# Antibody Fv designs against a Porticoccus SWIM-type domain protein

The target is a SWIM-type domain-containing protein from Porticoccus sp.

Target sequence: MRVVLSIQGSSDEPYEVVFEREGEVLIGSCTCRAAQFGQICKHRILLLSGDEIYLSGSDVVKVKEQLKALVEGSDLEVELGRISELSTMKTEVDRELKKCKKHMVELLNRDL

Starting Fv, with heavy (HC) and light (LC) chains each numbered sequentially: VH: EVQLVESGGGLVQPGGSLRLSCAASGFSVSEVNMSWVRQAPGKGLEWVATIWGILGFTYYLDSVKGRFTISRDSSKNTLYLQMNSLRAEDTAVYYCAPYSLAGFGYWGQGTLVTVSS VL: DIQMTQSPSSLSASVGDRVTITCKASQNIDTRVAWYQQKPGKAPKTLIYLASTLYTGVPSRFSGSGSGTDFTLTISSLQPEDFATYFCLQYNPKTSTFGQGTKVEIK

The predicted pose of the binder on its target:
């Protein structure tokens, strides 16, 4: 199973992301600079995580279905699940942090 | 403030259907992982289903697989459990809860489903 | 599937007692264990996650330990509000499994 995606980031040139699956093994490549230098490529991770930045626009439903089929039963499924657990907890932490900062600013702005 | 309110429980005959709802406030159900957990009267807790990730990966307790469907509607900020082909052993209080690295961090009040002829 | 065998199923204790509840997993689950407290007619409350991490707002008399297959919840000095049923949970993105529960009753 092979899925090729052309995505538009902040640059003028679109990135090509290719996912390939053989049995349980899921691999992926990206034409971005980080991937070309062997670094963590946000495009591959965010696409497999379903981030809306890269899944907005035409054919979103079809792309989501393709990515879901790639991931289900693959060797990356558990790790994506663990990332999702962390992301849910981070969302909760970020909300509480924002509340604390807002209250701190209210206190700093008081008159003596 | 986070709130979870389950509804849609009631009395139903074996083979019947119900749809449970979990209305959320204080967060988006499409941004967090969500689960259903049930408890038969006087019995222990049993995980039923989870939906996780923006792509909506779903997993089910073996005994409900093919009969129950977990879903969510971001426009209504609501988690659902569609229950079909109900059996007496499905009688329980059904809770919704977010699923994270902390497990099921907080829970709604529950809604009672009774499957009886 | 992963089974969680919780023991004891019930115990009687007095205020001030040290209480220990154990769970055994059917396979290695690292530290993926949470502990819950439930009072009659109420939803469960989280006490511990990742085997030993105290959930926000939980009193320090609660502690958890273990890794691999053997896990323990300890209440160092039982208080009147601690008479409840306790559950362990194994959790992962695909499946989650509760222990059978331990009822802690007034002696």

All structures and effects on binding described here are computed, and none comes from experiment.

## HC CDR3 and CDR2

Binding by the HC Y99F variant is predicted to trail that of the starting design, which remains the template. HC Tyr99, in CDR3, lies against target Glu85 and hydrogen bonds to it. Phenylalanine keeps the ring but lacks the hydroxyl. The variant cannot be placed reliably on the target, so the cause of the drop is uncertain.

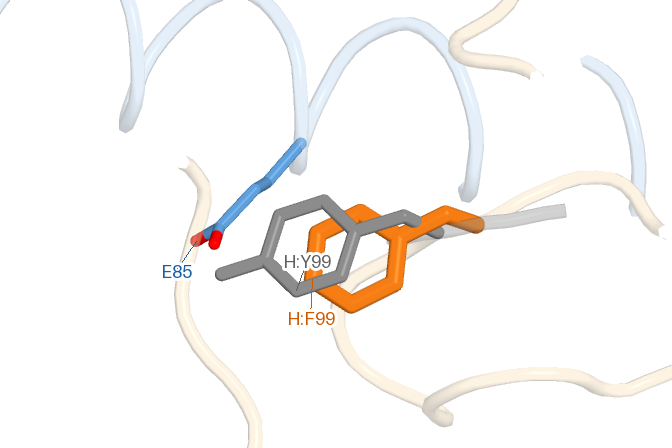
HC Y99F beside target Glu85, with the old side chain gray, the new one orange and target residues blue. These views use one predicted model apiece and draw its polar contacts as dashes; the discussion ignores those that don't recur across predictions.

Per the model, HC I54W/Y106N probably boosts affinity, and this design becomes the template. In CDR2, HC Ile54 rests on target Gly50. Tryptophan spreads farther, over Leu47, Ser49, Gly50 and Lys64, and hydrogen bonds to the Leu47 backbone. In CDR3, HC Tyr106 only grazes target Glu92 and Arg95, and asparagine makes no lasting contact. The broad indole is a plausible source of the gain, though the two substitutions are not separated.

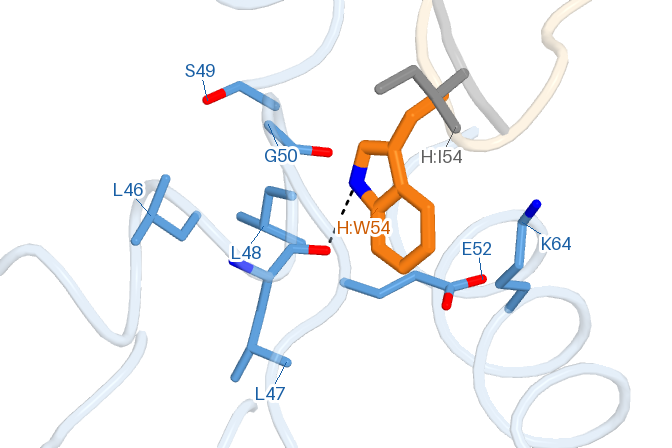
HC I54W with target Leu47, Ser49, Gly50 and Lys64.

For HC F57V/LC Y91R, the model expects binding to fall, so the template stands. HC Phe57, in CDR2, covers target Lys68, Val71 and Glu72, whereas the shorter valine reaches only Glu72. In LC CDR3, Arg91 forms a salt bridge with target Glu85, which tyrosine scarcely reaches. However, HC Tyr99 loses its hydrogen bond to that glutamate and HC Leu101 stops packing against it, so the arginine may simply displace existing partners.

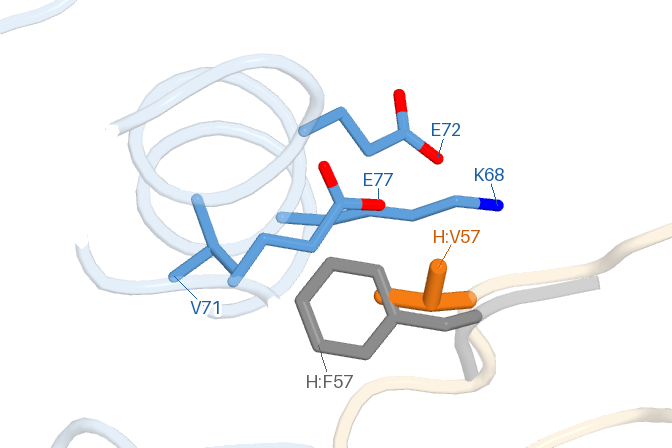
HC F57V with target Lys68, Val71, Glu72 and Glu77.

The modeled complex suggests that HC F57D/A102V loosens binding greatly, and the pair is dropped. Aspartate replaces the HC Phe57 ring with a negative charge near target Glu72 and Glu77. Valine enlarges HC Ala102, a CDR3 residue just brushing target Met89. Charge repulsion or crowding could be responsible, but no dependable binding geometry emerges to distinguish them.

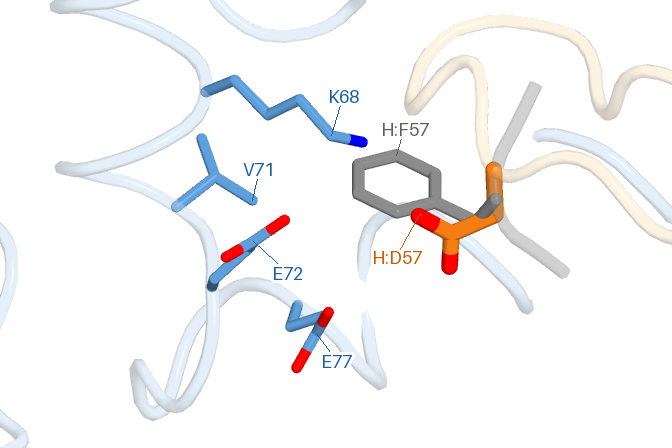
HC F57D with target Lys68, Val71, Glu72 and Glu77.

With HC L55Y/LC P93Y in place, the Fv is predicted to bind more loosely, and the template is unchanged. HC Leu55 fits against target Leu48, Lys64 and Leu67, while tyrosine shifts to Leu67 and Lys68. LC Pro93, in CDR3, sits on target Gly81 and Glu85. Its replacement covers Glu77, Val78 and Gly81 and makes a backbone hydrogen bond to Glu85. The larger rings may unseat HC CDR2, since HC Trp52 leaves target Glu77 and both HC Trp54 and Gly56 lose their hydrogen bonds.

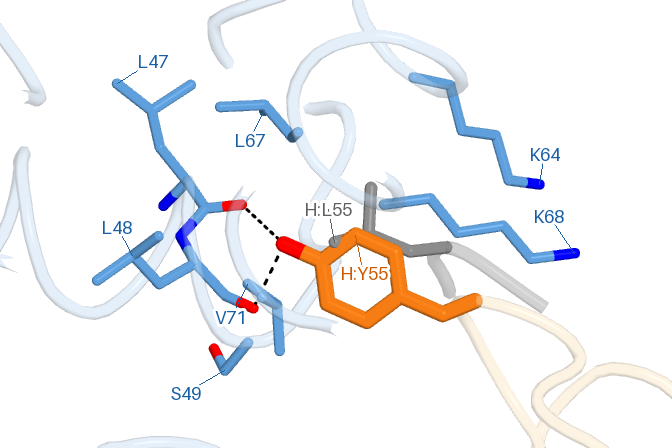
HC L55Y with target Leu48, Lys64, Leu67 and Lys68.

## The CDR1 loops and the neighborhood of target Glu85

Against the target, the HC G26P/LC Y91N form is predicted to perform worse than the template and is not kept. HC position 26, in CDR1, only skims target Arg95 as either glycine or proline. LC position 91 is equally marginal to target Glu85 before and after. The contacts do not explain this result.

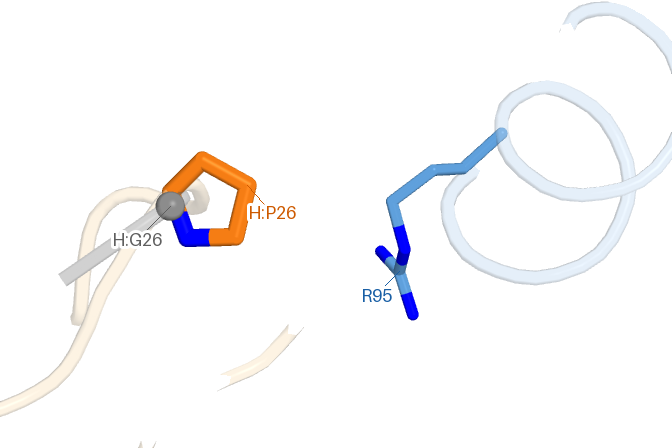
HC G26P near target Arg95, with the old binder laid onto the new pose.

Binding by the HC L101I/LC R32Q variant is expected to fall short of the template's, so neither substitution is retained. Isoleucine preserves the backbone-to-backbone hydrogen bond from HC Leu101 to target Glu85 and the packing on Glu85 and Met89, and it adds Leu86. In LC CDR1, glutamine trades the salt bridge between LC Arg32 and target Glu85 for hydrogen bonds to Arg82 and Glu85. Losing the charge pair may be the cost, although HC Trp52 also slips off target Glu77.

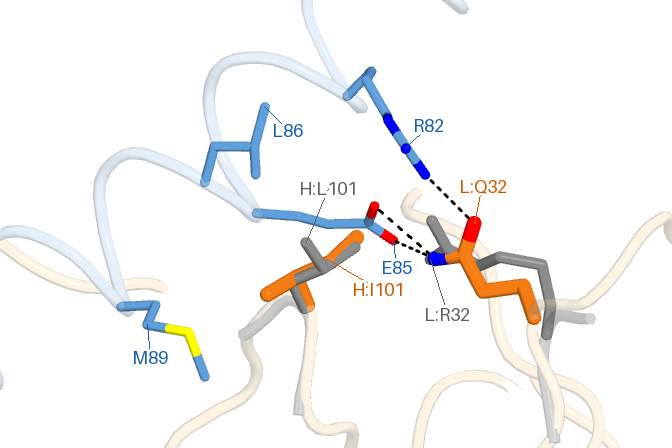
HC L101I and LC R32Q with target Arg82, Glu85, Leu86 and Met89.

Per the model, HC Y59H/LC P93H probably leaves affinity about the same, and the template stays. HC Tyr59, in CDR2, hydrogen bonds to target Glu77, which the shorter histidine hardly reaches. LC His93 keeps proline's contact with target Gly81 and exchanges Glu85 for Val78. HC Trp54 also loses its bond to the target Leu47 backbone. Either these hydrogen bonds contribute little or the new packing offsets their loss.

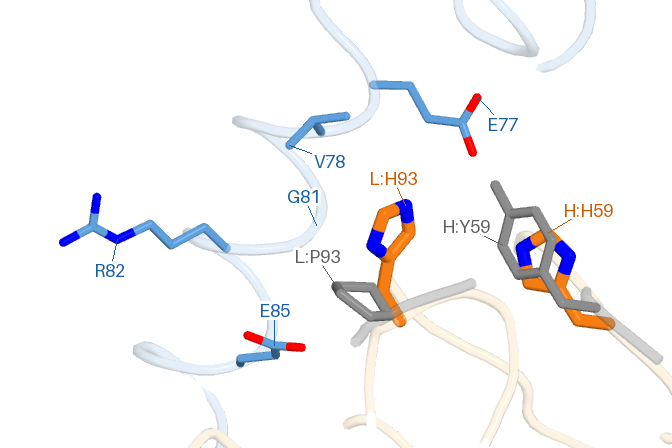
LC P93H and HC Y59H with target Glu77, Val78, Gly81 and Glu85.

## Around target Ser84 and Thr88

For HC G53L, the model expects binding to rise, making this design the template. HC Gly53, in CDR2, has no persistent contact, while leucine settles against target Ser84. Neighboring HC Trp54 moves onto target Leu80, Ile83 and Ser84, giving up Gly50, Lys64 and its hydrogen bond to Leu47. The leucine likely fills unused space along the helix, and the rearranged loop may contribute too.

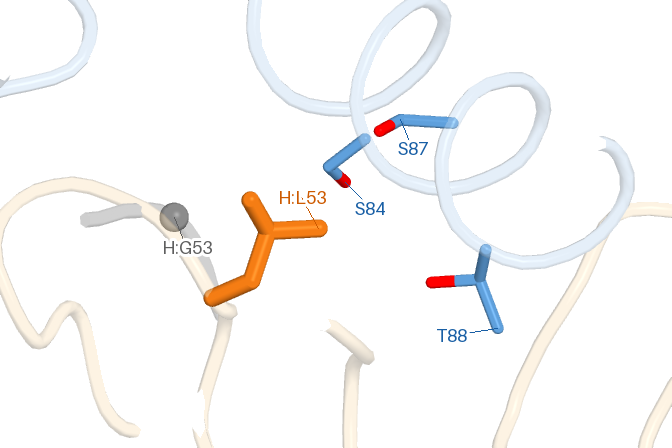
HC G53L with target Ser84, Ser87 and Thr88.

The modeled complex suggests that HC V32H makes little difference to binding, so valine stays. HC Val32, in CDR1, lies on target Thr88 and Thr91. Histidine keeps Thr88 and touches Glu92 instead of Thr91, while HC Leu55 regains target Lys64. This looks like an even exchange at a position with room for a larger, more polar side chain.

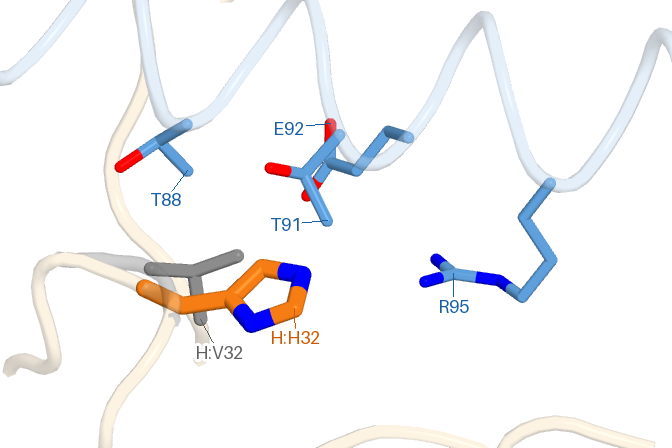
HC V32H with target Thr88, Thr91, Glu92 and Arg95.

Carrying HC N33H, the Fv is predicted to bind far more loosely, and the substitution is discarded. HC Asn33 packs against and hydrogen bonds to target Ser84, while its backbone bonds to Thr88. Histidine retains only the Ser84 hydrogen bond. HC Val32 also loses target Thr88 and Thr91, and framework HC Val2 loses Arg95. The ring probably needs more room than the compact amide and pushes CDR1 off the helix.

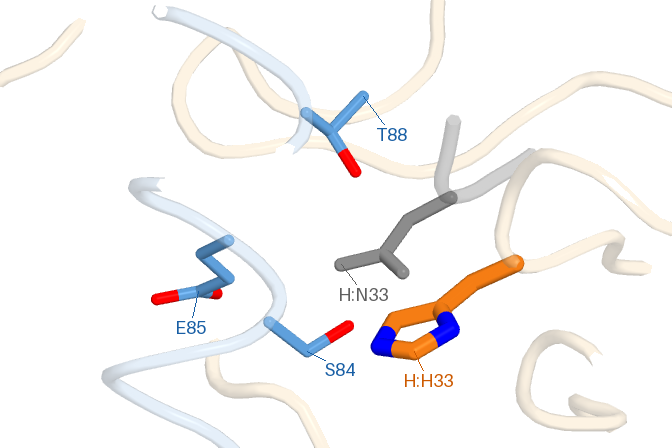
HC N33H with target Ser84, Glu85 and Thr88.

Against the target, the HC S100W form is expected to fare much worse than the template, which keeps its serine. HC Ser100, in CDR3, tucks against target Thr88 and Met89. With tryptophan, the complex has no trustworthy arrangement. An indole may well be too bulky for a site that serine already fills.

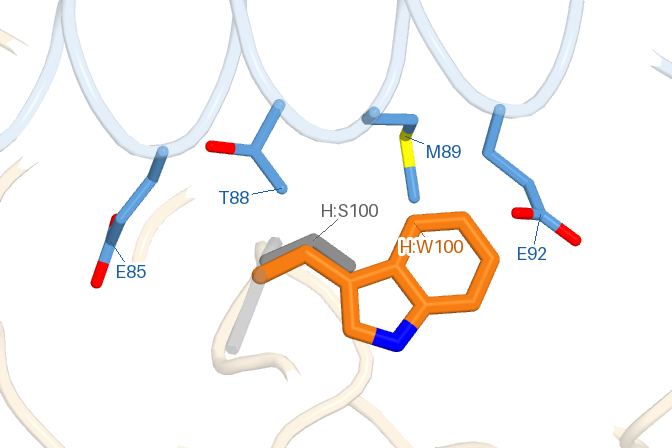
HC S100W with target Glu85, Thr88, Met89 and Glu92.

## The ends of HC CDR3

Binding by the HC Y99L/N106Y variant is predicted to lag behind the template's, and the pair is set aside. HC Leu99 gives up tyrosine's hydrogen bond and packing with target Glu85 and merely brushes Thr88. Restored HC Tyr106 lies on target Glu92 and Arg95 and hydrogen bonds to Arg95 and Glu96, far more than asparagine manages. HC Ser100 also gains a bond to target Glu92. Added contacts thus bring no predicted advantage, and the drop cannot be assigned to either substitution.

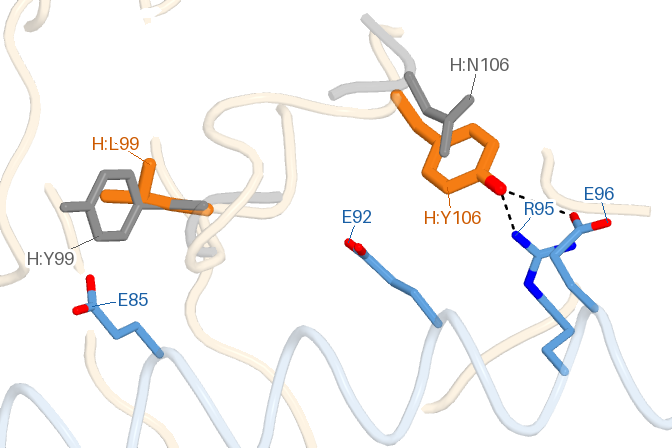
HC N106Y and Y99L with target Glu85, Glu92, Arg95 and Glu96.

Per the model, HC Y99I probably does not alter affinity appreciably, and tyrosine remains in the template. Like leucine, isoleucine leaves target Glu85 and only grazes Thr88. HC Trp54 also loses target Ser84 and Ser87. The HC Tyr99 hydrogen bond therefore appears dispensable in this template, and the contacts do not explain why isoleucine is tolerated when phenylalanine, in the starting design, is not.

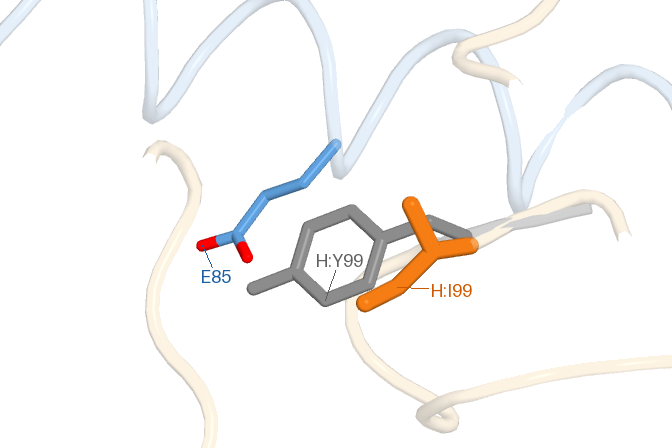
HC Y99I beside target Glu85.

## The tip of HC CDR2

For HC W54Q, the model expects binding to hold, and the template retains tryptophan. HC Trp54 here spans target Ser49, Leu80, Ile83, Ser84 and Ser87. Glutamine keeps Ser49, Leu80 and Ser84, and HC Asn33 gains a hydrogen bond to the Ser84 backbone. With HC Leu53 present, a long polar side chain seems to serve about as well as the indole.

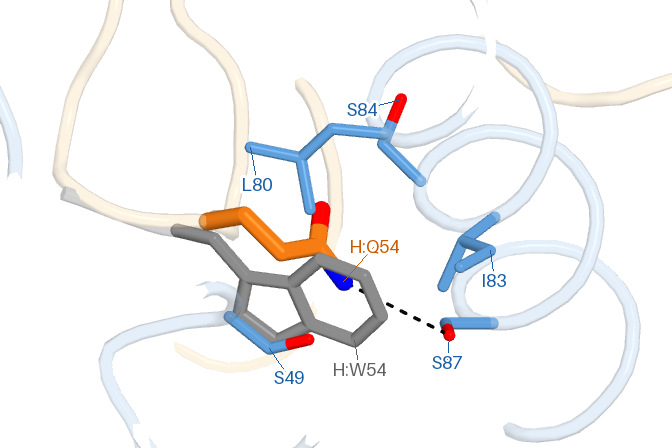
HC W54Q with target Ser49, Leu80, Ile83, Ser84 and Ser87.

The modeled complex suggests that HC F57L tightens binding, and it is carried forward. Leucine keeps phenylalanine's contacts with target Lys68 and Glu72 and exchanges Val71 for Glu77. HC Leu55 picks up target Lys64, and HC Trp54 returns to Gly50, leaving Leu80, Ile83 and Ser84. Leucine may fit the nonpolar stems of these charged target residues better than a flat ring does, while offering reach that valine lacks and avoiding aspartate's charge.

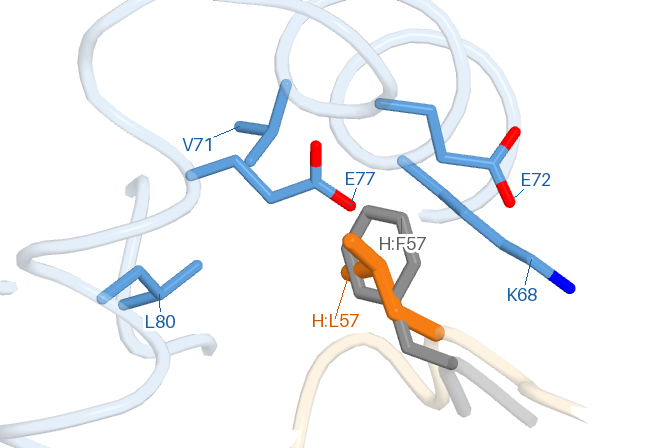
HC F57L with target Lys68, Val71, Glu72 and Glu77.

When HC G56E is introduced, the Fv is predicted to bind more loosely, so glycine stays. The HC Gly56 backbone hydrogen bonds to target Lys68. Glutamate loses that bond and makes only glancing contact with Lys64 and Lys68, despite their opposite charge. HC Trp54 shifts from target Gly50 to Ile45, Leu80 and Ile83, HC Leu55 loses Lys64, and HC Leu57 loses Glu77. Glycine likely permits a turn that glutamate distorts.

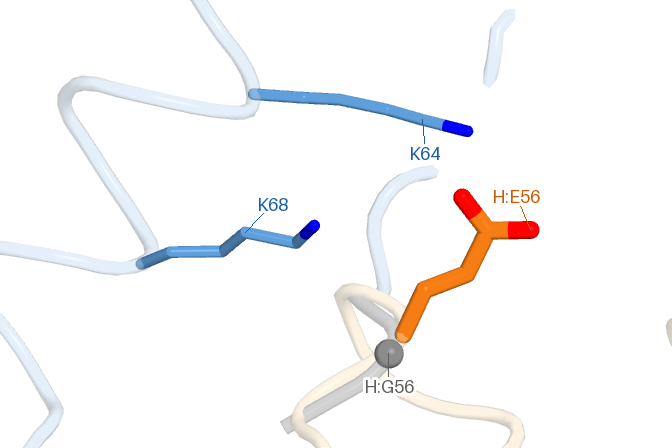
HC G56E with target Lys64 and Lys68.

## The whole interface

The best design carries HC G53L/I54W/F57L/Y106N and an unchanged LC. Its interface is modeled with confidence, and its predicted binding is far better than that of the starting design.

Final sequences: VH: EVQLVESGGGLVQPGGSLRLSCAASGFSVSEVNMSWVRQAPGKGLEWVATIWLWLGLTYYLDSVKGRFTISRDSSKNTLYLQMNSLRAEDTAVYYCAPYSLAGFGNWGQGTLVTVSS VL: DIQMTQSPSSLSASVGDRVTITCKASQNIDTRVAWYQQKPGKAPKTLIYLASTLYTGVPSRFSGSGSGTDFTLTISSLQPEDFATYFCLQYNPKTSTFGQGTKVEIK

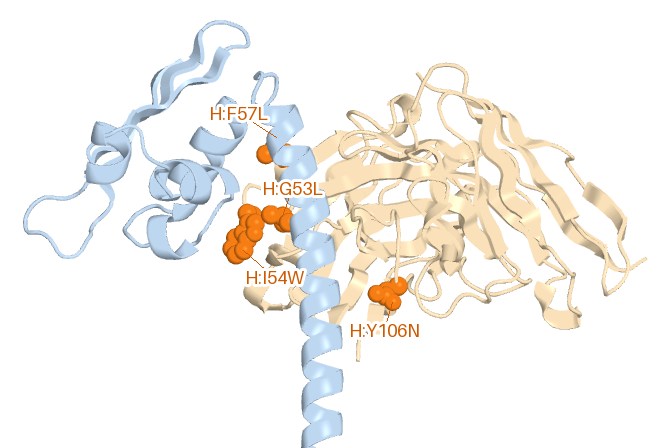
The final complex, with the target pale blue, the binder pale orange and side chains that differ from the start as orange spheres.

## What the target wants

Along the target helix from Glu77 to Arg95, the predictions favor a close fit, with compact, polar HC Asn33 at Ser84 and Thr88 and small HC Ser100 at Thr88 and Met89. Target Glu85 is a hub, held by HC Leu101, HC Tyr99 and positively charged LC Arg32, although isoleucine can replace the tyrosine. Target Glu77 pairs with LC Lys94 and HC Tyr59.

In HC CDR2, the predictions favor leucine at 53 against target Ser84, at 55 against Leu48, Lys64 and Leu67, and at 57 against Lys68, Glu72 and Glu77, with glycine at 56. HC position 54 accepts tryptophan or glutamine, and HC position 32 valine or histidine.

The clearest things to avoid are histidine at HC 33 and tryptophan at HC 100, followed by glutamate at HC 56 and phenylalanine at HC 99. Valine or aspartate at HC 57, tyrosine at HC 55, and replacement of LC Arg32 or Tyr91 are also disfavored, though only on the evidence of paired substitutions.